Biochemist: The target is a bacterial recombinase, possibly a single domain of it: MAKKPNKATKELYKKAVNFGCVVCKLHMGVYTEPCIHHLTGAGMGKKSDKIIPLCHTHHQGIEGIHHIGTKKWEKKFGSQSDLAQYFLAQD

The starting binder is a nanobody: QVQLQESGGGLVQAGGSLRLSCAVSGIIFSASLFYWYRQAPGKQRELVAIIAVDGGTSYADSAKGRFTISRDNTKNTVYLQMDNLKPEDTAVYYCNARFNFVSYWGQGTQVTVSS

Here is the predicted structure of the unmutated complex.
Amino acid sequence: MAKKPNKATKELYKKAVNFGCVVCKLHMGVYTEPCIHHLTGAGMGKKSDKIIPLCHTHHQGIEGIHHIGTKKWEKKFGSQSDLAQYFLAQD
Amino acid sequence: QVQLQESGGGLVQAGGSLRLSCAVSGIIFSASLFYWYRQAPGKQRELVAIIAVDGGTSYADSAKGRFTISRDNTKNTVYLQMDNLKPEDTAVYYCNARFNFVSYWGQGTQVTVSS
Repeated sequence: MAKKPNKATKELYKKAVNFGCVVCKLHMGVYTEPCIHHLTGAGMGKKSDKIIPLCHTHHQGIEGIHHIGTKKWEKKFGSQSDLAQYFLAQD
Repeated sequence: QVQLQESGGGLVQAGGSLRLSCAVSGIIFSASLFYWYRQAPGKQRELVAIIAVDGGTSYADSAKGRFTISRDNTKNTVYLQMDNLKPEDTAVYYCNARFNFVSYWGQGTQVTVSS
């Protein structure tokens, strides 16, 4: 049985869209329209509850985690867990 | 040449305070984001605090309410104010800068908190 996103999940996604790409924000201080990226590789399945907002370039584009791979991406932009901590701590 | 020079570590009794400094040269300070990490003997390095290019901050749970990261763009220096120190805060503390998507590390400064 599929479950609807609860209120907390909907608020988290709204926060992510309002925040913008975490890479662009942290490294350049600018807003870029994001997609929702679910964290991978830390012993979690693809449907992890932890998310970070990433613009196309840093998500699936030429510098994206799904394009260049997690190891290279994290070396360049920071670990997914560190980025999630920063994003989640912001209000 | 990029240099991150930590200072301000030392021996302090539990409940005490220390202020760590990270003096930065060789990169554009105002366009850099900074981290403080720490590593205790036999443990993995752990994130303590982040300060973003725009000044936004984040803290690990172990640091919240006791530690404060700050930056002074006029002195090109990042600080970590550590209050109410505990023996479990004993570690080497490292300053890390990310500028233009390249990571730079300082040499670390030892903090030892005695009971």

Which site are we looking at?

Structural biologist: A mostly helical surface, comprising target residues from Val23 to Gly29 and from Glu74 to Gln90. Numbering runs sequentially along each chain, with no antibody scheme. All structures and binding outcomes here are computed rather than measured. The starting nanobody has no reliable pose, so its contacts are unknown.

Biochemist: What does I50P do in CDR2?

Structural biologist: This variant is expected to be a weaker binder than the start, and it remains unplaced. Proline lacks a backbone NH and may disturb the strand.

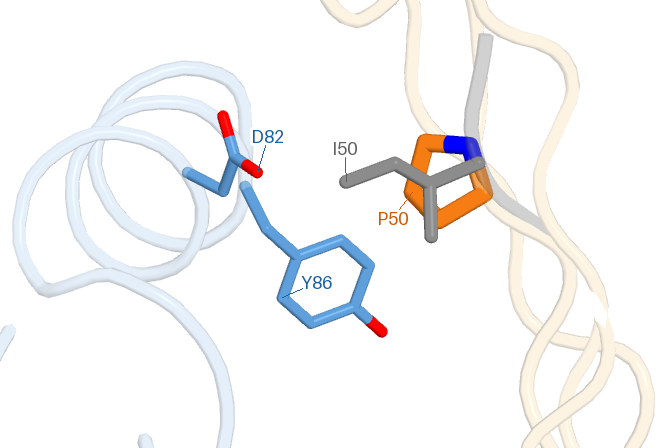
I50P near target Asp82 and Tyr86, with the old side chain gray, the new one orange and target residues blue. Dashes in these pictures mark polar contacts in a single prediction; a bond that most other predictions lack is treated as absent in the text.

Biochemist: And V53M, in the same loop?

Structural biologist: Weaker binding is predicted. Methionine is longer and more flexible, but without a dependable pose, contacts offer no explanation.

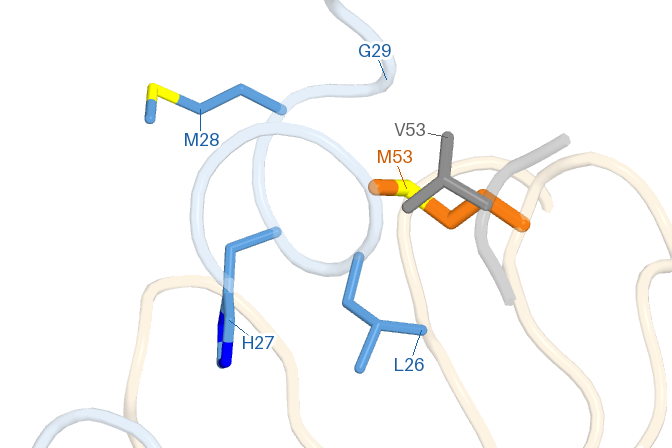
V53M with target Leu26, His27, Met28 and Gly29.

Biochemist: What about L33D in CDR1?

Structural biologist: Expect a weaker binder, again with no settled pose. Trading a hydrophobic side chain for a charge may remove useful packing surface.

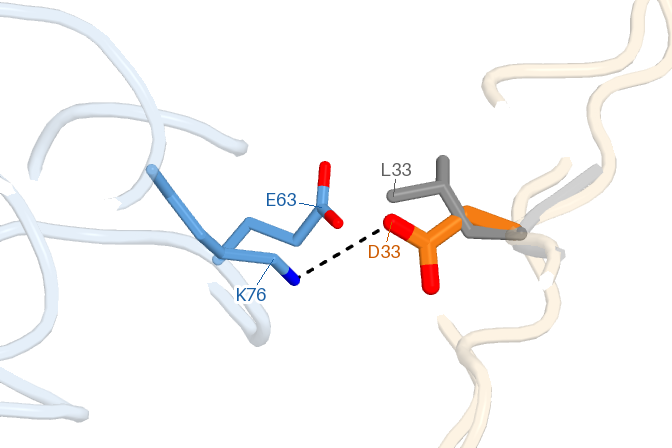
L33D with target Glu63 and Lys76, the old binder overlaid on the new pose.

Biochemist: A31Y adds an aromatic ring to CDR1. What follows?

Structural biologist: It is expected to bind more weakly. The placement stays uncertain, so the cause is unclear.

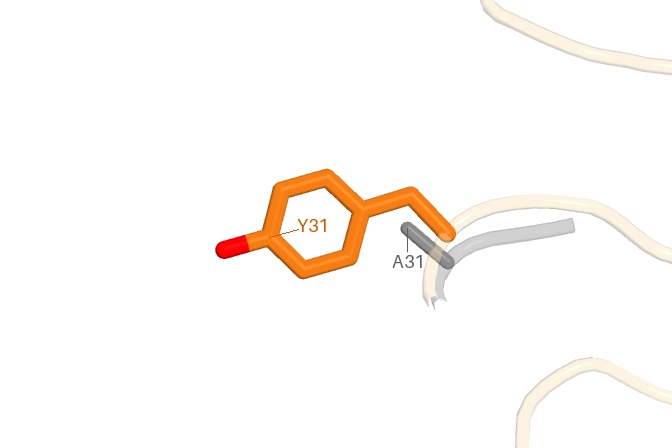
A31Y, with no target residue close enough to draw.

Biochemist: And G56F in CDR2?

Structural biologist: The prediction is a weaker binder with no trustworthy pose. The loop may need glycine's flexibility or small size.

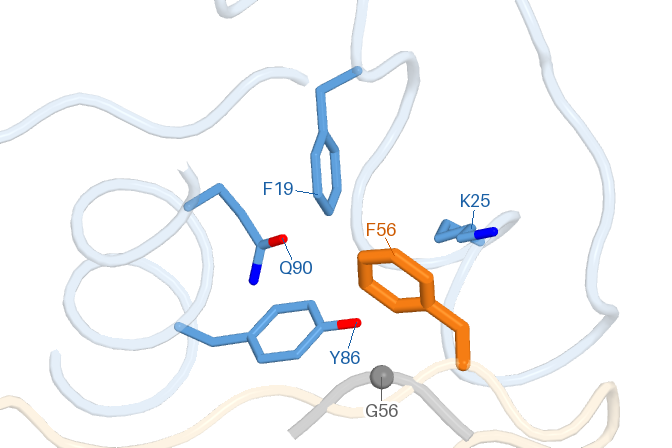
G56F with target Phe19, Lys25, Tyr86 and Gln90.

Biochemist: What about S58A, also in CDR2, where the serine has no known contacts?

Structural biologist: This is expected to be a far stronger binder, and it becomes the running best. A credible pose appears, with Ala58 against target Tyr86. A methyl group probably suits that ring better than a hydroxyl, which is costly to bury without a partner.

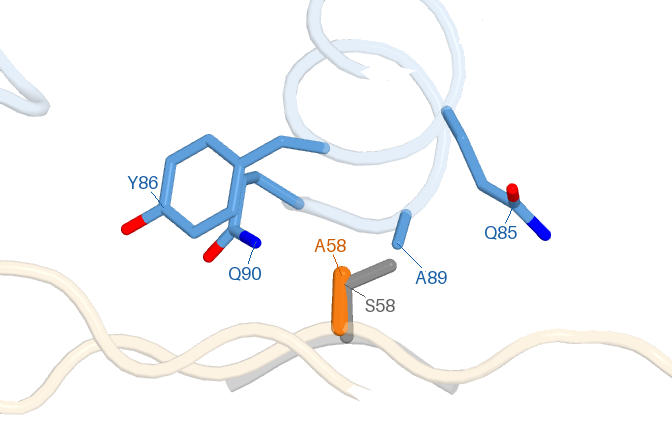
S58A with target Gln85, Tyr86, Ala89 and Gln90.

Biochemist: On top of that comes F29L in CDR1. What does Phe29 touch?

Structural biologist: Nothing on the target consistently. The variant is expected to be a stronger binder, so F29L joins S58A in the running best. Leu29 has no persistent contact either, but binder Val53 gains packing on target Leu26. The effect may be indirect, through how the loops settle.

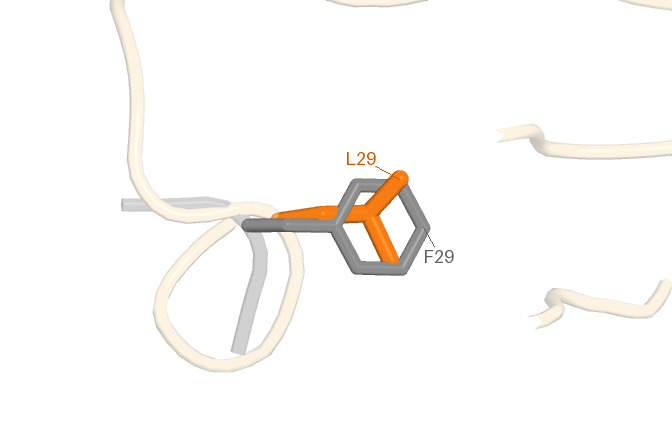
F29L, with no target residue within drawing range.

Biochemist: How about Y59F in CDR2?

Structural biologist: Tyr59 hydrogen bonds through its backbone to target Gln85. Predicted binding is about the same, and the running best stands. Phe59 keeps that bond, suggesting the hydroxyl is dispensable.

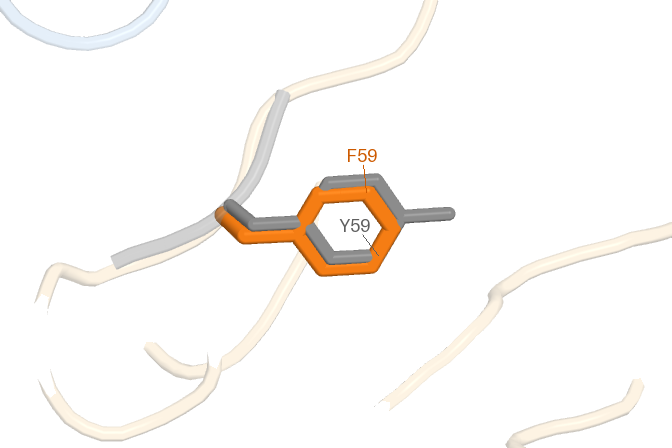
Y59F, shown without target residues because none is near enough.

Biochemist: And A52G?

Structural biologist: Ala52, in CDR2, rests on target Leu26 and Tyr86. A comparable binder is expected, and the change is not kept. Glycine only grazes those residues. Binder Val53 gains packing on target Gly29, while binder Asp54 swaps its salt bridge to target Lys25 for packing there and a hydrogen bond to Tyr86. Binder Leu47 loses contact with target Gln85. The gains and losses seem to cancel.

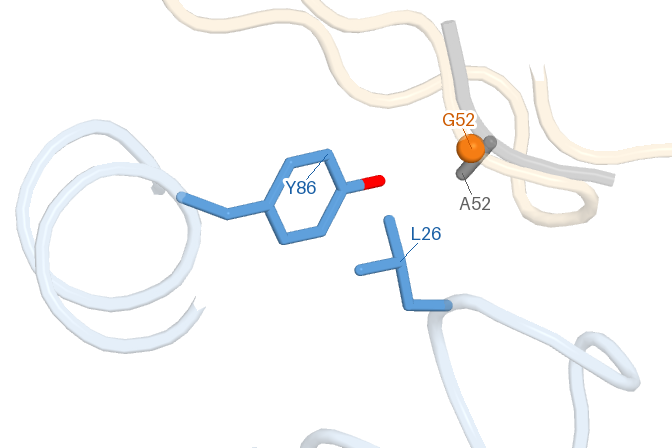
A52G with target Leu26 and Tyr86.

Biochemist: What does F101L do in CDR3?

Structural biologist: Phe101 nestles against target His27, Met28, Lys76 and Phe77. With leucine, a far weaker binder is expected. Only the Phe77 contact survives, so the smaller, nonaromatic side chain probably cannot span this patch.

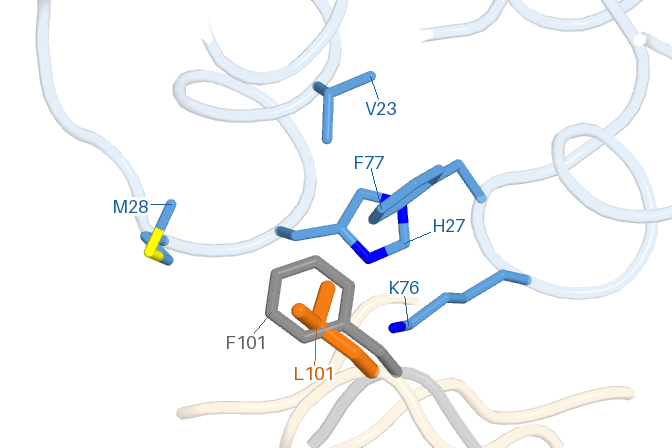
F101L with target Val23, His27, Met28, Lys76 and Phe77.

Biochemist: What about G56F, this time on the running best?

Structural biologist: Here Gly56 just brushes target Tyr86. The variant is expected to bind far more weakly, and the pose is no longer reliable. As on the starting design, a bulky ring may crowd the loop or strain a backbone shape that glycine allows.

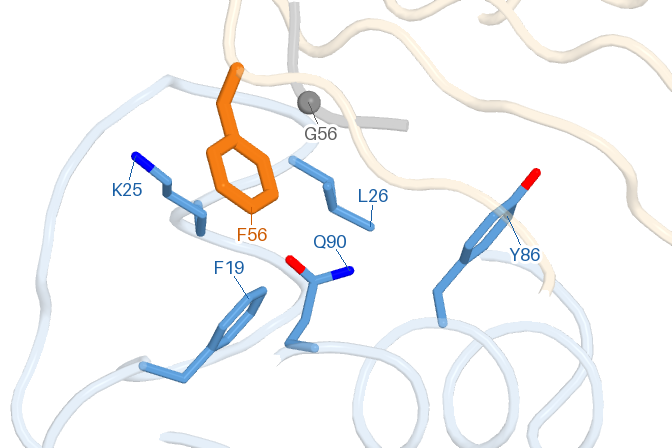
G56F with target Phe19, Lys25, Leu26, Tyr86 and Gln90.

Biochemist: And V53T, which keeps the shape but adds a hydroxyl?

Structural biologist: Val53 makes a backbone-to-backbone hydrogen bond with target Leu26 and lies against Leu26, His27 and Met28. Threonine is expected to give a weaker binder. It keeps that bond and adds hydrogen bonding to the backbone of Leu26 and Gly29, but packs only on His27. The polar gains apparently fail to repay the lost packing. Since methionine also fared worse, albeit on the unplaced start, compact and nonpolar seems preferable.

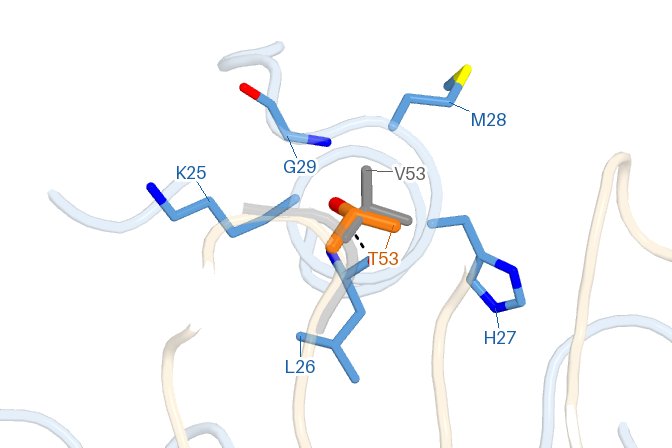
V53T with target Lys25, Leu26, His27, Met28 and Gly29.

Biochemist: What happens with F101Y, at the ring that meets target His27, Met28, Lys76 and Phe77?

Structural biologist: Expected binding hardly shifts, so Phe101 stays. Tyrosine preserves those contacts. Taken with the leucine variant, this suggests the aromatic ring is what matters.

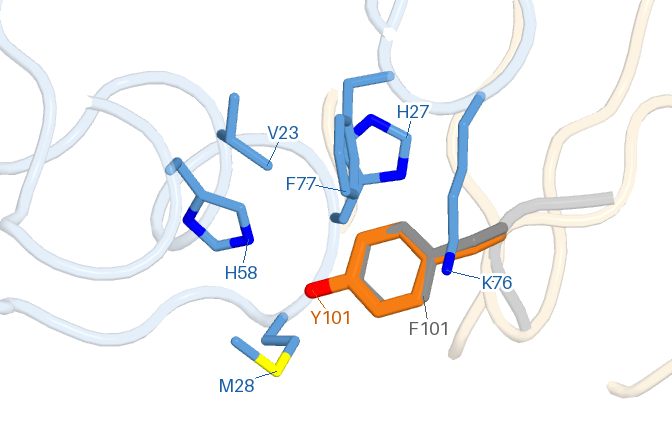
F101Y with target residues including His27, Met28, Lys76 and Phe77.

Biochemist: And T57H in CDR2?

Structural biologist: Thr57 uses its backbone to hydrogen bond with target Gln90. The variant is expected to be a similar binder and is not carried forward. His57 makes the same bond, which needs no particular side chain.

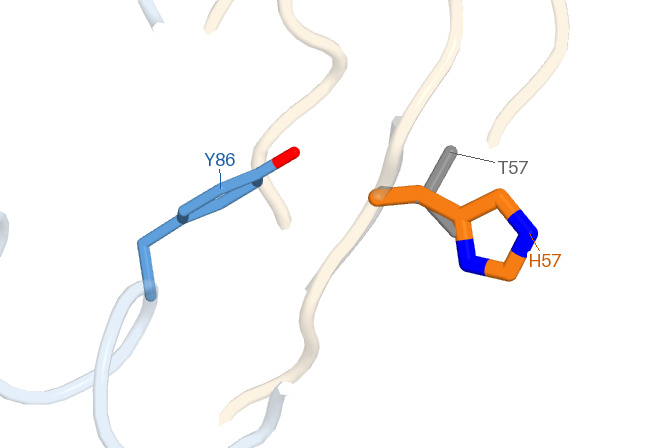
T57H with target Tyr86.

Biochemist: What about T57V, at that same backbone contact?

Structural biologist: The prediction is essentially unchanged, and threonine remains. Val57 also holds the bond to target Gln90, so polar and nonpolar side chains both appear acceptable.

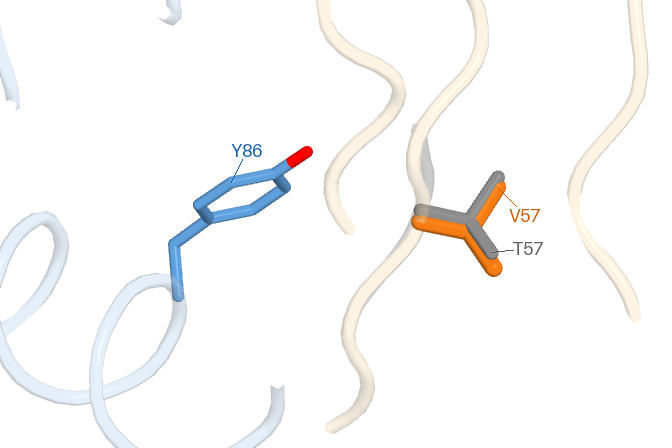
T57V with target Tyr86.

Biochemist: How does R98W fare in CDR3?

Structural biologist: Arg98 leans on target His27 and hydrogen bonds to the backbone of Lys75 and Lys76. Tryptophan is expected to make a stronger binder, and it enters the running best. The hydrogen bonds go, but the indole packs across His27, Lys75, Lys76, Phe77 and Gly78. Lysine's hydrocarbon stem makes a good surface for a ring, and removing a positive charge beside lysines may also help.

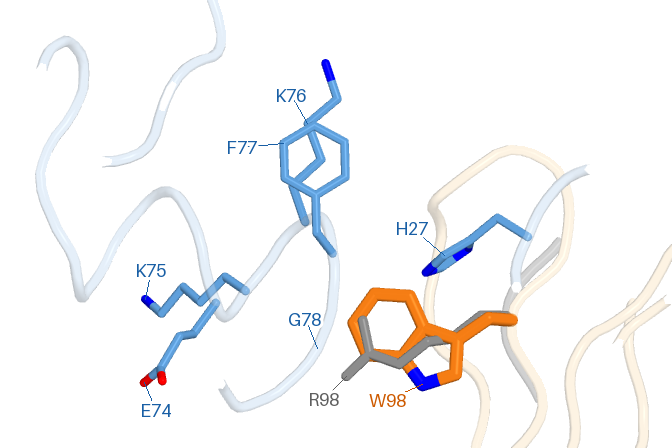
R98W with target His27, Glu74, Lys75, Lys76, Phe77 and Gly78.

Biochemist: And D54S in CDR2?

Structural biologist: Asp54 forms a salt bridge with target Lys25. An equivalent binder is expected, so aspartate stays. Ser54 loses the bridge and only skims target Tyr86. That charge pair probably adds little, perhaps because water competes for it.

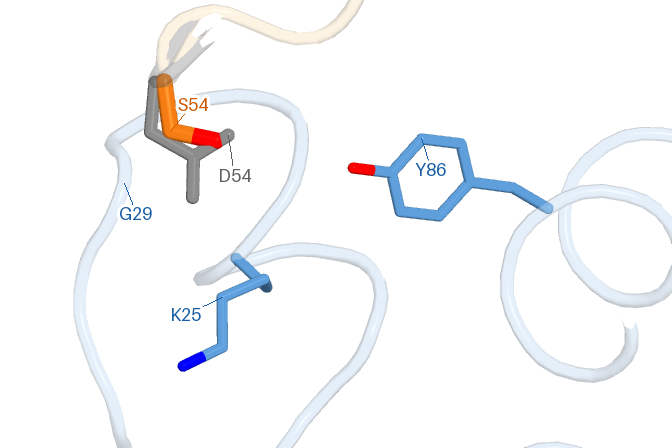
D54S with target Lys25, Gly29 and Tyr86.

Biochemist: Which design comes out best overall?

Structural biologist: F29L/S58A/R98W, which has a confidently modelled interface and is expected to be a far stronger binder than the start: QVQLQESGGGLVQAGGSLRLSCAVSGIILSASLFYWYRQAPGKQRELVAIIAVDGGTAYADSAKGRFTISRDNTKNTVYLQMDNLKPEDTAVYYCNAWFNFVSYWGQGTQVTVSS

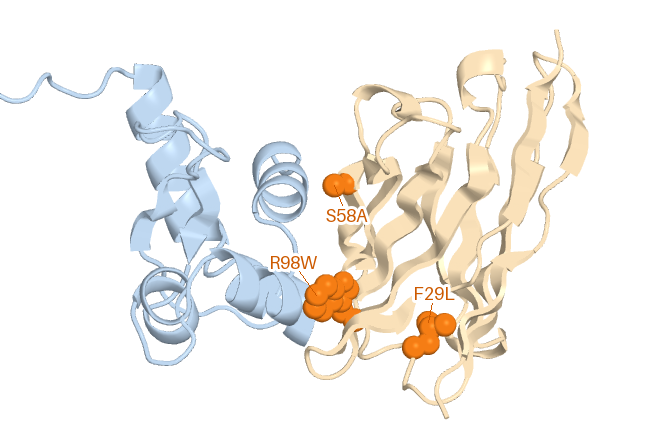
The final complex, with the target pale blue, the binder pale orange and the changed side chains as orange spheres.

Biochemist: So what does this target want from a binder?

Structural biologist: The predictions favor close, largely nonpolar packing. In CDR3, that means aromatic rings against target His27, Lys76 and Phe77: tryptophan at binder position 98, and phenylalanine or tyrosine at 101. In CDR2, they favor alanine at 58 against target Tyr86, valine at 53 against Leu26 and His27, and glycine at 56. Leucine is preferred to phenylalanine at 29, though it lies off the interface.

The modelled interface also rests on binder Leu33 against target Leu26 and His27, and binder Ile50 and Ala52 against Tyr86. Binder Tyr35, Tyr37 and Leu47 meet target Asp82, though no variant tests them. Positions 57 and 59 bond through their backbones and tolerate the side chains tried, while the charge at 54 looks optional.

The predictions argue against bulk at 56, leucine at 101 and threonine at 53. On the shakier evidence of the unplaced start, they also disfavor proline at 50, methionine at 53, aspartate at 33 and tyrosine at 31.